The target was the Peptidase S24/S26A/S26B/S26C domain-containing protein.

Target sequence: MRVQYLGPALPEFLPQSIELDANLLSPMRYLVEVHDEAGVEGDVIEGDLLVVDESRPIQHDDLVIVQSEDALRVFRCHRMGGRLLLIPTVRPSESVFASAAECRGVVVHRARLAIS

Starting antibody Fv, with its heavy chain (HC) and light chain (LC) each numbered sequentially: VH: EVQLQQSGAELVKPGASVKLSCTASGFTFTKHDIHWVKQRPEQGLEWIGRIFPSVGLTRYDPKFQGKATITADTSSNSAYLQVSSLTSEDTAVYYCARDDFKLGAMDYWGQGTSVTVSS VL: DIQMTQTTSSLSASLGDRVTISCRASQDISNSLNWYQQKPDGTVKLLIYYASNLHSGVPSRFSGSGSGTDYSLTISNLEQEDVATYFCQQSARLPSTFGGGTKLEIK

In silico complex, binder last:
Amino acid sequence: MRVQYLGPALPEFLPQSIELDANLLSPMRYLVEVHDEAGVEGDVIEGDLLVVDESRPIQHDDLVIVQSEDALRVFRCHRMGGRLLLIPTVRPSESVFASAAECRGVVVHRARLAIS
Amino acid sequence: EVQLQQSGAELVKPGASVKLSCTASGFTFTKHDIHWVKQRPEQGLEWIGRIFPSVGLTRYDPKFQGKATITADTSSNSAYLQVSSLTSEDTAVYYCARDDFKLGAMDYWGQGTSVTVSS
Amino acid sequence: DIQMTQTTSSLSASLGDRVTISCRASQDISNSLNWYQQKPDGTVKLLIYYASNLHSGVPSRFSGSGSGTDYSLTISNLEQEDVATYFCQQSARLPSTFGGGTKLEIK
Repeated sequence: MRVQYLGPALPEFLPQSIELDANLLSPMRYLVEVHDEAGVEGDVIEGDLLVVDESRPIQHDDLVIVQSEDALRVFRCHRMGGRLLLIPTVRPSESVFASAAECRGVVVHRARLAIS
Repeated sequence: EVQLQQSGAELVKPGASVKLSCTASGFTFTKHDIHWVKQRPEQGLEWIGRIFPSVGLTRYDPKFQGKATITADTSSNSAYLQVSSLTSEDTAVYYCARDDFKLGAMDYWGQGTSVTVSS
Repeated sequence: DIQMTQTTSSLSASLGDRVTISCRASQDISNSLNWYQQKPDGTVKLLIYYASNLHSGVPSRFSGSGSGTDYSLTISNLEQEDVATYFCQQSARLPSTFGGGTKLEIK
């Protein structure tokens, strides 16, 4: 599931109509929006706003942002010994091992617009 | 071969700005982070920040937020560091370096650019 | 911020010696530690990444070890070309930080 970089986690970079608690915003964090070319399921769907923190350790079951080729993608992370298993949020059978060095932060908050 | 060619030495006055360049060759520029590192003898190496040129994801050490600006131009395979409101504390050698994200390290460094701030 | 400490700022040794350079992090960095060599002319090269992995083209007399907060670079069979300043760097958390460096000289 691909994400689009929006900017640092500051009020001027928030999408219109999304309000976040001020304690979630920091120049040490950044914002991405979920862009998906496939169907929607699970914890993360197209249009979700993710607040990402690069100053926190990766823990088991975190959502993480990963640099994949020339893009950013979101995965669920499982710790397995000294390695990370990255589980795609849409296609878990396509899981891959990675190092912490390939990760670009931990998702600390997800905001979703209510469907009207 | 992987190369990072940095722009030449700068002699600048206090209060001015300087823009340093780092031109990449021998690798796919858009698939790597480019880091900037400052070196003063008494303080050693200081990480300024990095950019992922493909998407523009830019991160800074808070000490350099507002002082340094990192940009990239994918059409010229170049990254840039602008340092504003120069003081004597900005006199240093500035390095660019490629990050191989699989290694999690700055595996190739440019030759450095000397910046001298004097009246 | 994670503070990186190299308590030895300079070190003098003889050709053929084994030397060990220490680096300590202020908190656990889970082996996200790199070692760099800076020659007197300013040239910087990666030696070791992820605590113990030797970078391509680096002589096998260099090795890295450690875990948690305590890390070491070892140079066996010291050669004249090893005259340099050695820096550790953590890449576990932003901002990335360097140790103060250890200058190695041959007496």

All structures and effects on binding described here were computed by a prediction model, and none was measured in a laboratory.

Applied to the starting Fv, HC Gly104→Ser was predicted to be highly detrimental to binding. This CDR-H3 glycine had only grazed target Ala101, and with serine the model could not place the antibody reliably. So faint a contact did not explain the loss, though the loop may have needed glycine's small size or backbone freedom.

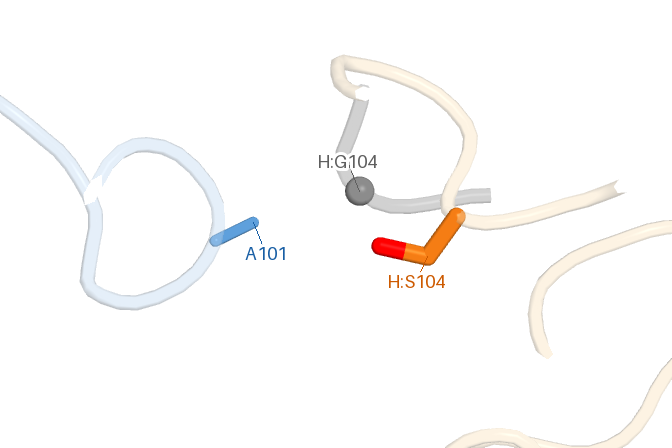
HC Gly104→Ser beside target Ala101, with the old residue in gray, the new one in orange and the target's residues in blue. In every panel, a dashed line is a polar contact in that particular model; the description keeps to bonds found in a majority of the models.

Modelled with the target, the HC Lys31→Ser design was seemingly a much weaker binder than the starting Fv. In CDR-H1, the lysine had lain against target Glu69 and formed a salt bridge with it, while its backbone hydrogen-bonded to target Gln67. No dependable binding mode emerged with serine, which was too short and lacked the charge to replace that bridge. The starting Fv remained the current lead.

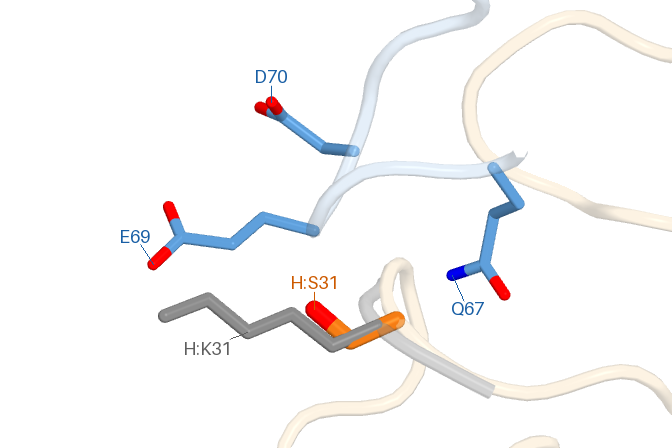
HC Lys31→Ser with target Gln67, Glu69 and Asp70.

HC Lys31→Ser + HC Asp33→Asn left the predicted hold on the target far tighter than the current lead's. HC Ser31 still rested on target Glu69, and HC position 33, also in CDR-H1, traded a salt bridge with target Arg104 for a hydrogen bond to target Gln67. Elsewhere, HC Gln65 reached target Pro27 and LC Arg93 reached target Arg56.

Since the serine alone had fared badly, the asparagine made the difference in that background, although it was never tried by itself. Plausibly, removing only the lysine left CDR-H1 too negative for the target loop carrying Glu69 and Asp70, and removing the aspartate too restored the balance. Both mutations were carried forward.

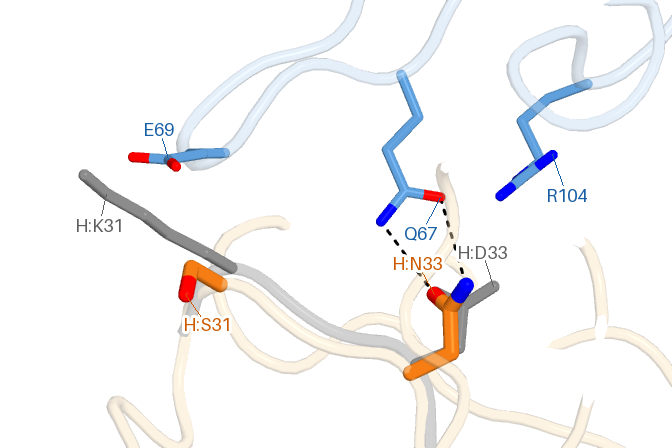
HC Lys31→Ser + HC Asp33→Asn with target Gln67, Glu69 and Arg104.

The HC Phe101→Asp design showed poorer predicted binding than the current lead. The CDR-H3 ring had covered target Gln67, Ser68 and Glu102, whereas aspartate only skimmed that area, and HC Ser31 lost touch with target Glu69. A small acid was probably a poor substitute for a broad ring beside a glutamate, and it formed no salt bridge with nearby target Arg104 in return.

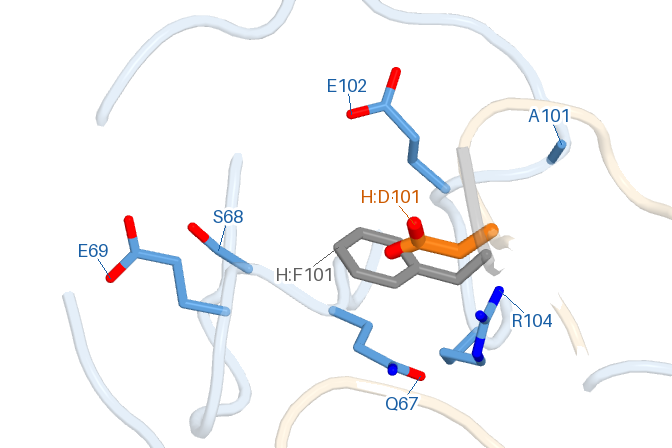
HC Phe101→Asp among target Gln67, Ser68, Glu69, Ala101, Glu102 and Arg104.

When it came to LC Leu94→Ile, modelled binding stayed about where it was. Both residues in CDR-L3 sat against target Glu54 and shared a backbone-to-backbone hydrogen bond with it. Isoleucine, a hydrophobe of the same size, also met target Met28 without evident benefit, and the current lead kept leucine.

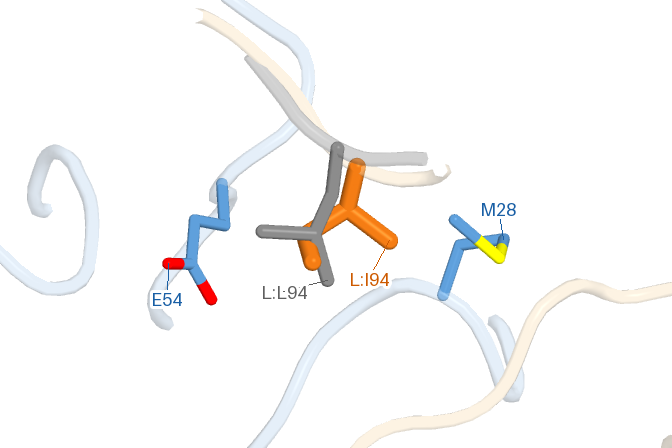
LC Leu94→Ile with target Met28 and Glu54.

Applied to the current lead, HC Arg59→His + LC Tyr50→Asp was predicted to be detrimental to binding. The CDR-H2 arginine had engaged the target through a salt bridge with Glu54, a hydrogen bond to the Met28 backbone and contact with Tyr30. Histidine, shorter and usually neutral, only touched and hydrogen-bonded to that glutamate. In CDR-L2, the tyrosine had brushed target Gly82, and aspartate found no lasting partner. HC Ser31, Pro62 and Gln65 lost contacts too. Losing the arginine seemed the likelier cause, but the mutations were not tested separately.

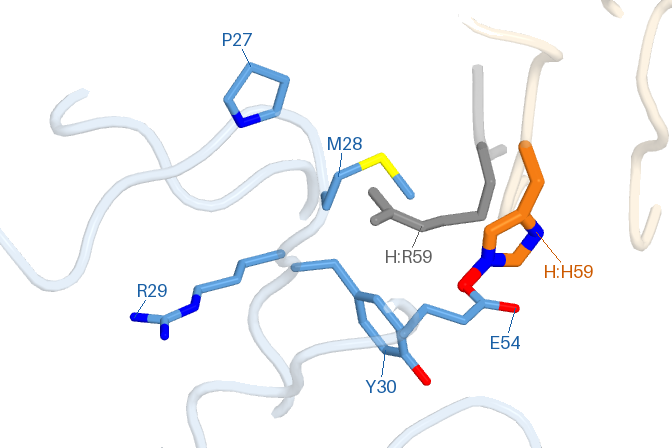
HC Arg59→His with target Pro27, Met28, Arg29, Tyr30 and Glu54.

In the modelled complex, the HC Phe101→Leu design appeared to be a weaker binder than the current lead. Leucine kept contact with target Gln67 but not with Ser68 or Glu102. HC Arg50 settled against target Arg104, while HC Gln65 left target Pro27 and LC Arg93 left target Ser55 and Arg56. Taken with the aspartate result, this suggested that the site needed the ring's breadth and that hydrophobicity alone was insufficient.

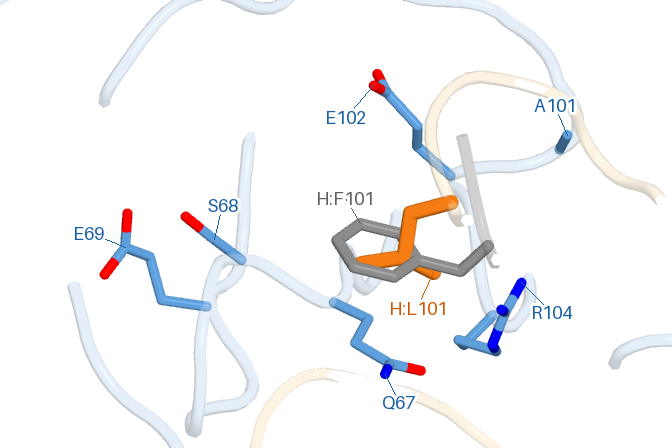
HC Phe101→Leu among target Gln67, Ser68, Glu69, Ala101, Glu102 and Arg104.

HC Leu57→Phe tightened the computed hold on the target relative to the current lead. Both side chains, projecting from CDR-H2, lay on the same target patch of Tyr5, Tyr30, Leu72 and Arg104. The larger ring probably fitted this partly aromatic surface more fully. Nearby, the HC Thr58 backbone gained a hydrogen bond to target Tyr5, HC Arg59 pressed against target Glu54, and HC Pro62 replaced HC Gln65 on target Pro27. This design became the current lead.

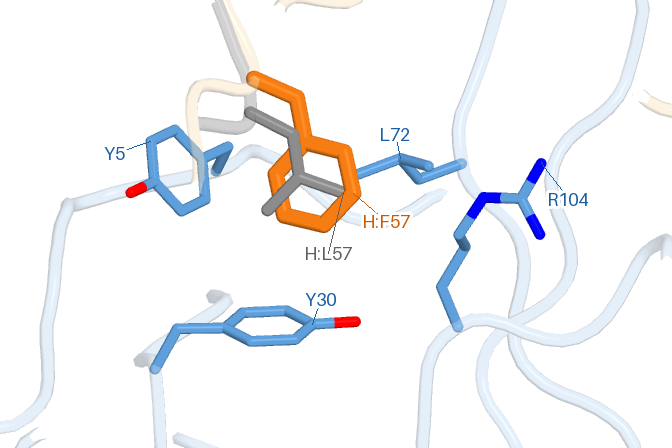
HC Leu57→Phe with target Tyr5, Tyr30, Leu72 and Arg104.

The HC Ser54→Arg + HC Phe57→Val design showed far poorer predicted binding, and the antibody docked differently. The CDR-H2 serine had nestled against target Asp70 and hydrogen-bonded to its backbone, but arginine made no consistent contact, despite being opposite in charge to that aspartate. Valine lay on target Ala100, off the tyrosine patch. Extra bulk at a close hydrogen bond, loss of the ring, or both could have dislodged the loop.

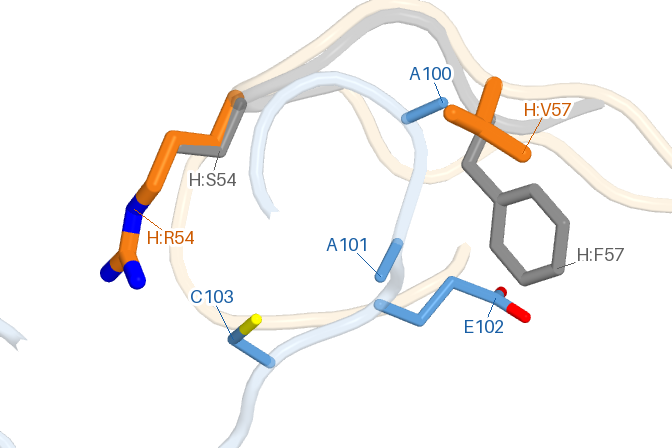
HC Ser54→Arg + HC Phe57→Val, with the earlier binder overlaid on this design's pose, beside target Ala100, Ala101, Glu102 and Cys103.

With HC Ser31→Tyr, predicted binding got worse than in the current lead. Tyrosine kept the serine's contact with target Glu69 and extended to Asp70, but HC Phe52 came off target Glu69 and HC Phe101 came off target Ser68. The added ring may have crowded other residues that were already gripping the same target loop.

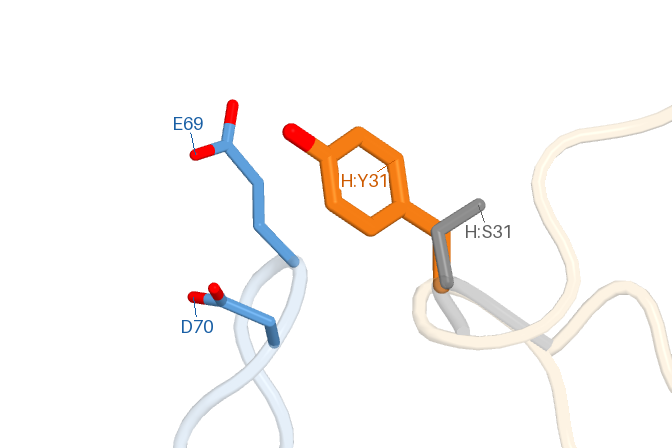
HC Ser31→Tyr with target Glu69 and Asp70.

Introduced into the current lead, HC Ser54→Ala + HC Phe101→Leu was predicted to harm binding. Alanine still touched target Asp70 but had no hydroxyl to bond to its backbone. Leucine again held only target Gln67, where the ring had also spanned Ser68, Glu69 and Glu102. HC Phe52 withdrew from target Glu69 and Leu72, and HC Lys102 from target Glu102. Because leucine had already been unfavorable alone, the alanine's share remained uncertain.

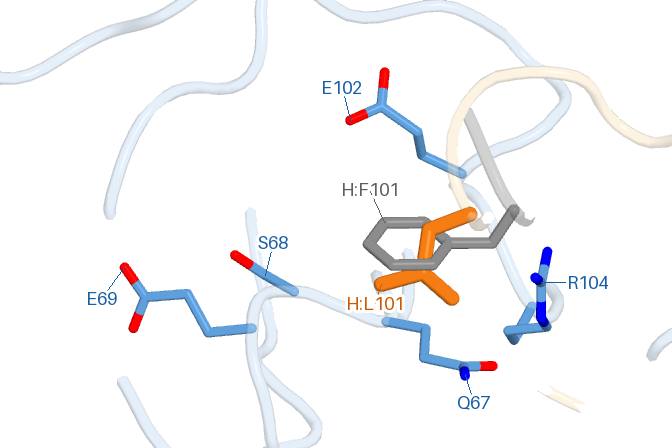
HC Phe101→Leu with target Gln67, Ser68, Glu69, Glu102 and Arg104.

The HC Asn33→Gly + LC Arg93→Gly design, as modelled, seemed to bind more weakly than the current lead. The asparagine's hydrogen bond to target Gln67 disappeared. The CDR-L3 arginine had stretched along target Ser55, Arg56 and Pro57, whereas glycine merely grazed target Glu54. HC Phe52 also lost target Asp70, Ala71 and Leu72. New salt bridges, from HC Asp99 to target Arg104 and from HC Lys102 to target Glu102, apparently did not compensate. Either glycine could have been responsible.

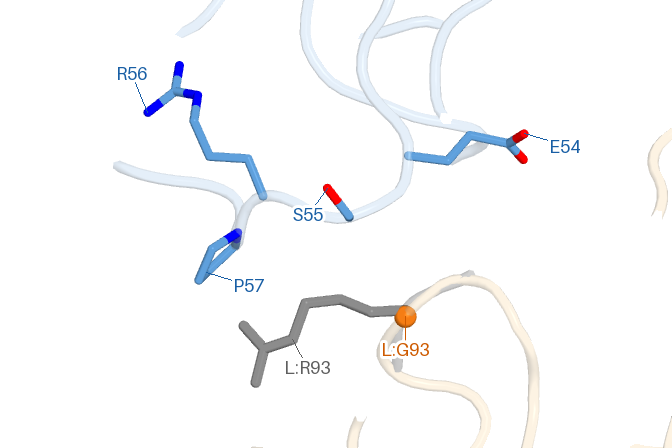
LC Arg93→Gly with target Glu54, Ser55, Arg56 and Pro57.

HC Phe52→Thr + HC Phe57→Leu left the expected hold much looser than the current lead's. HC Phe52 in CDR-H2 had spread across target Gln67, Glu69, Asp70, Ala71 and Leu72, while threonine scarcely reached the glutamine. HC Leu57 stayed on the tyrosine patch but missed target Leu72. HC Val55 gained target Ala71, yet the hydrogen bonds from HC Ser54 and Thr58 were gone. Leucine had earlier trailed phenylalanine at HC position 57 by a smaller margin, so losing the other ring probably added to the cost.

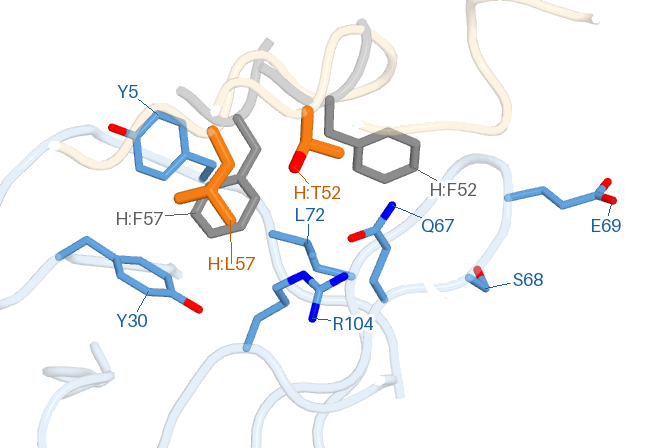
HC Phe52→Thr + HC Phe57→Leu with target Tyr5, Tyr30, Gln67, Ser68, Glu69, Leu72 and Arg104.

The LC Leu94→Lys design showed much poorer computed binding than the current lead. Leucine had leaned on target Met28 and Glu54, with its backbone bonded to that of the glutamate, and lysine yielded no trustworthy complex. Since isoleucine had been tolerated, the site seemed to call for a nonpolar side chain, even next to an acid.

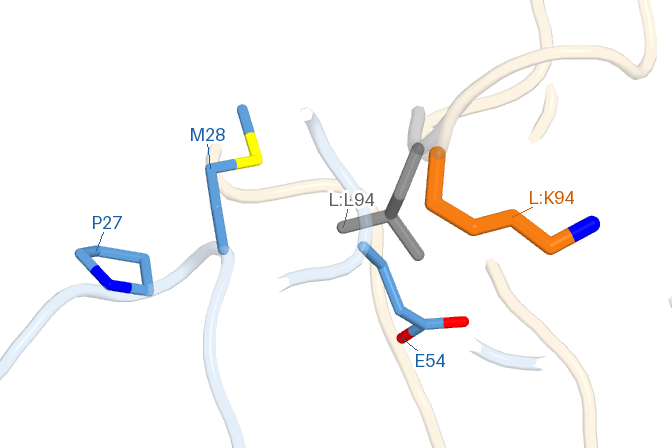
LC Leu94→Lys, overlaid on the earlier design's pose, with target Pro27, Met28 and Glu54.

As for LC Pro95→Asn, modelled binding got far worse than in the current lead. Both residues had only a glancing contact with target Met28, so the local contacts did not explain the result. Further away, HC Phe52 lost target Glu69, HC Thr58 lost its hydrogen bond to target Tyr5, and HC Arg59 lost target Tyr30. The rigid proline may have held CDR-L3 in a shape that supported CDR-H2.

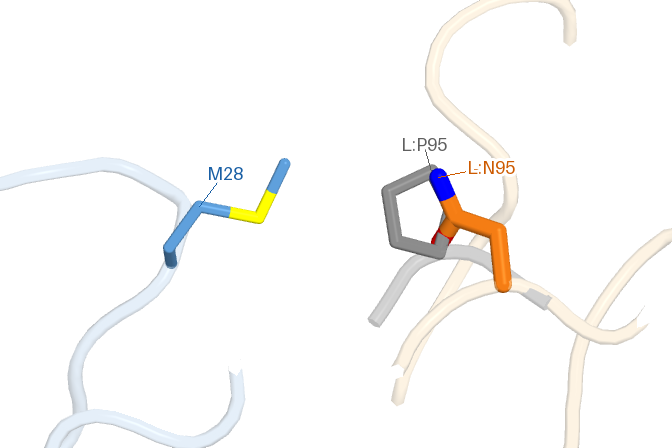
LC Pro95→Asn with target Met28.

The best design overall carried HC Lys31→Ser + HC Asp33→Asn + HC Leu57→Phe. It was predicted to bind far better than the starting Fv, and its interface was modelled with confidence.

Final sequence: VH: EVQLQQSGAELVKPGASVKLSCTASGFTFTSHNIHWVKQRPEQGLEWIGRIFPSVGFTRYDPKFQGKATITADTSSNSAYLQVSSLTSEDTAVYYCARDDFKLGAMDYWGQGTSVTVSS VL: DIQMTQTTSSLSASLGDRVTISCRASQDISNSLNWYQQKPDGTVKLLIYYASNLHSGVPSRFSGSGSGTDYSLTISNLEQEDVATYFCQQSARLPSTFGGGTKLEIK

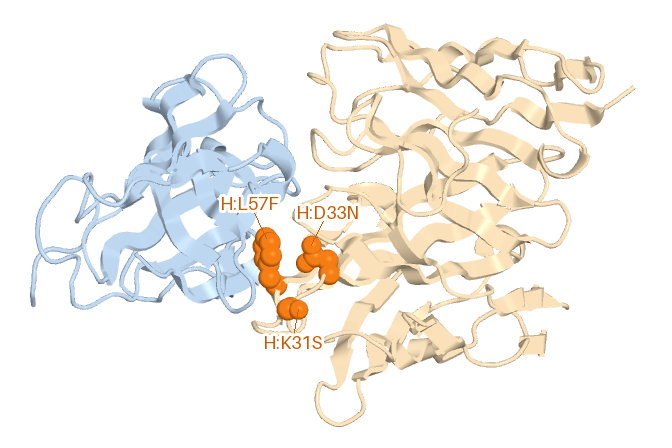
The whole final complex, with the target in pale blue, the binder in pale orange and the side chains changed from the start as orange spheres.

Against this target, the predictions favored an interface carried by aromatic rings: HC Phe52 across the target stretch from Gln67 to Leu72, HC Phe57 on the target's Tyr5 and Tyr30 patch, and HC Phe101 between target Gln67 and Glu102. In CDR-H1 they favored the small, neutral, polar pair HC Ser31 and Asn33, introduced together. The preferred designs also kept HC Ser54 at the target Asp70 backbone, HC Arg50 and Arg59 at target Glu54, and LC Arg93 along target Ser55 to Pro57, although none of these was tested alone. LC position 94 suited leucine or isoleucine, and HC Gly104 and LC Pro95 were best retained despite hardly meeting the target. The predictions argued against shrinking the rings, placing tyrosine at HC position 31, or assuming that a new positive charge would help merely because a target acid lay nearby.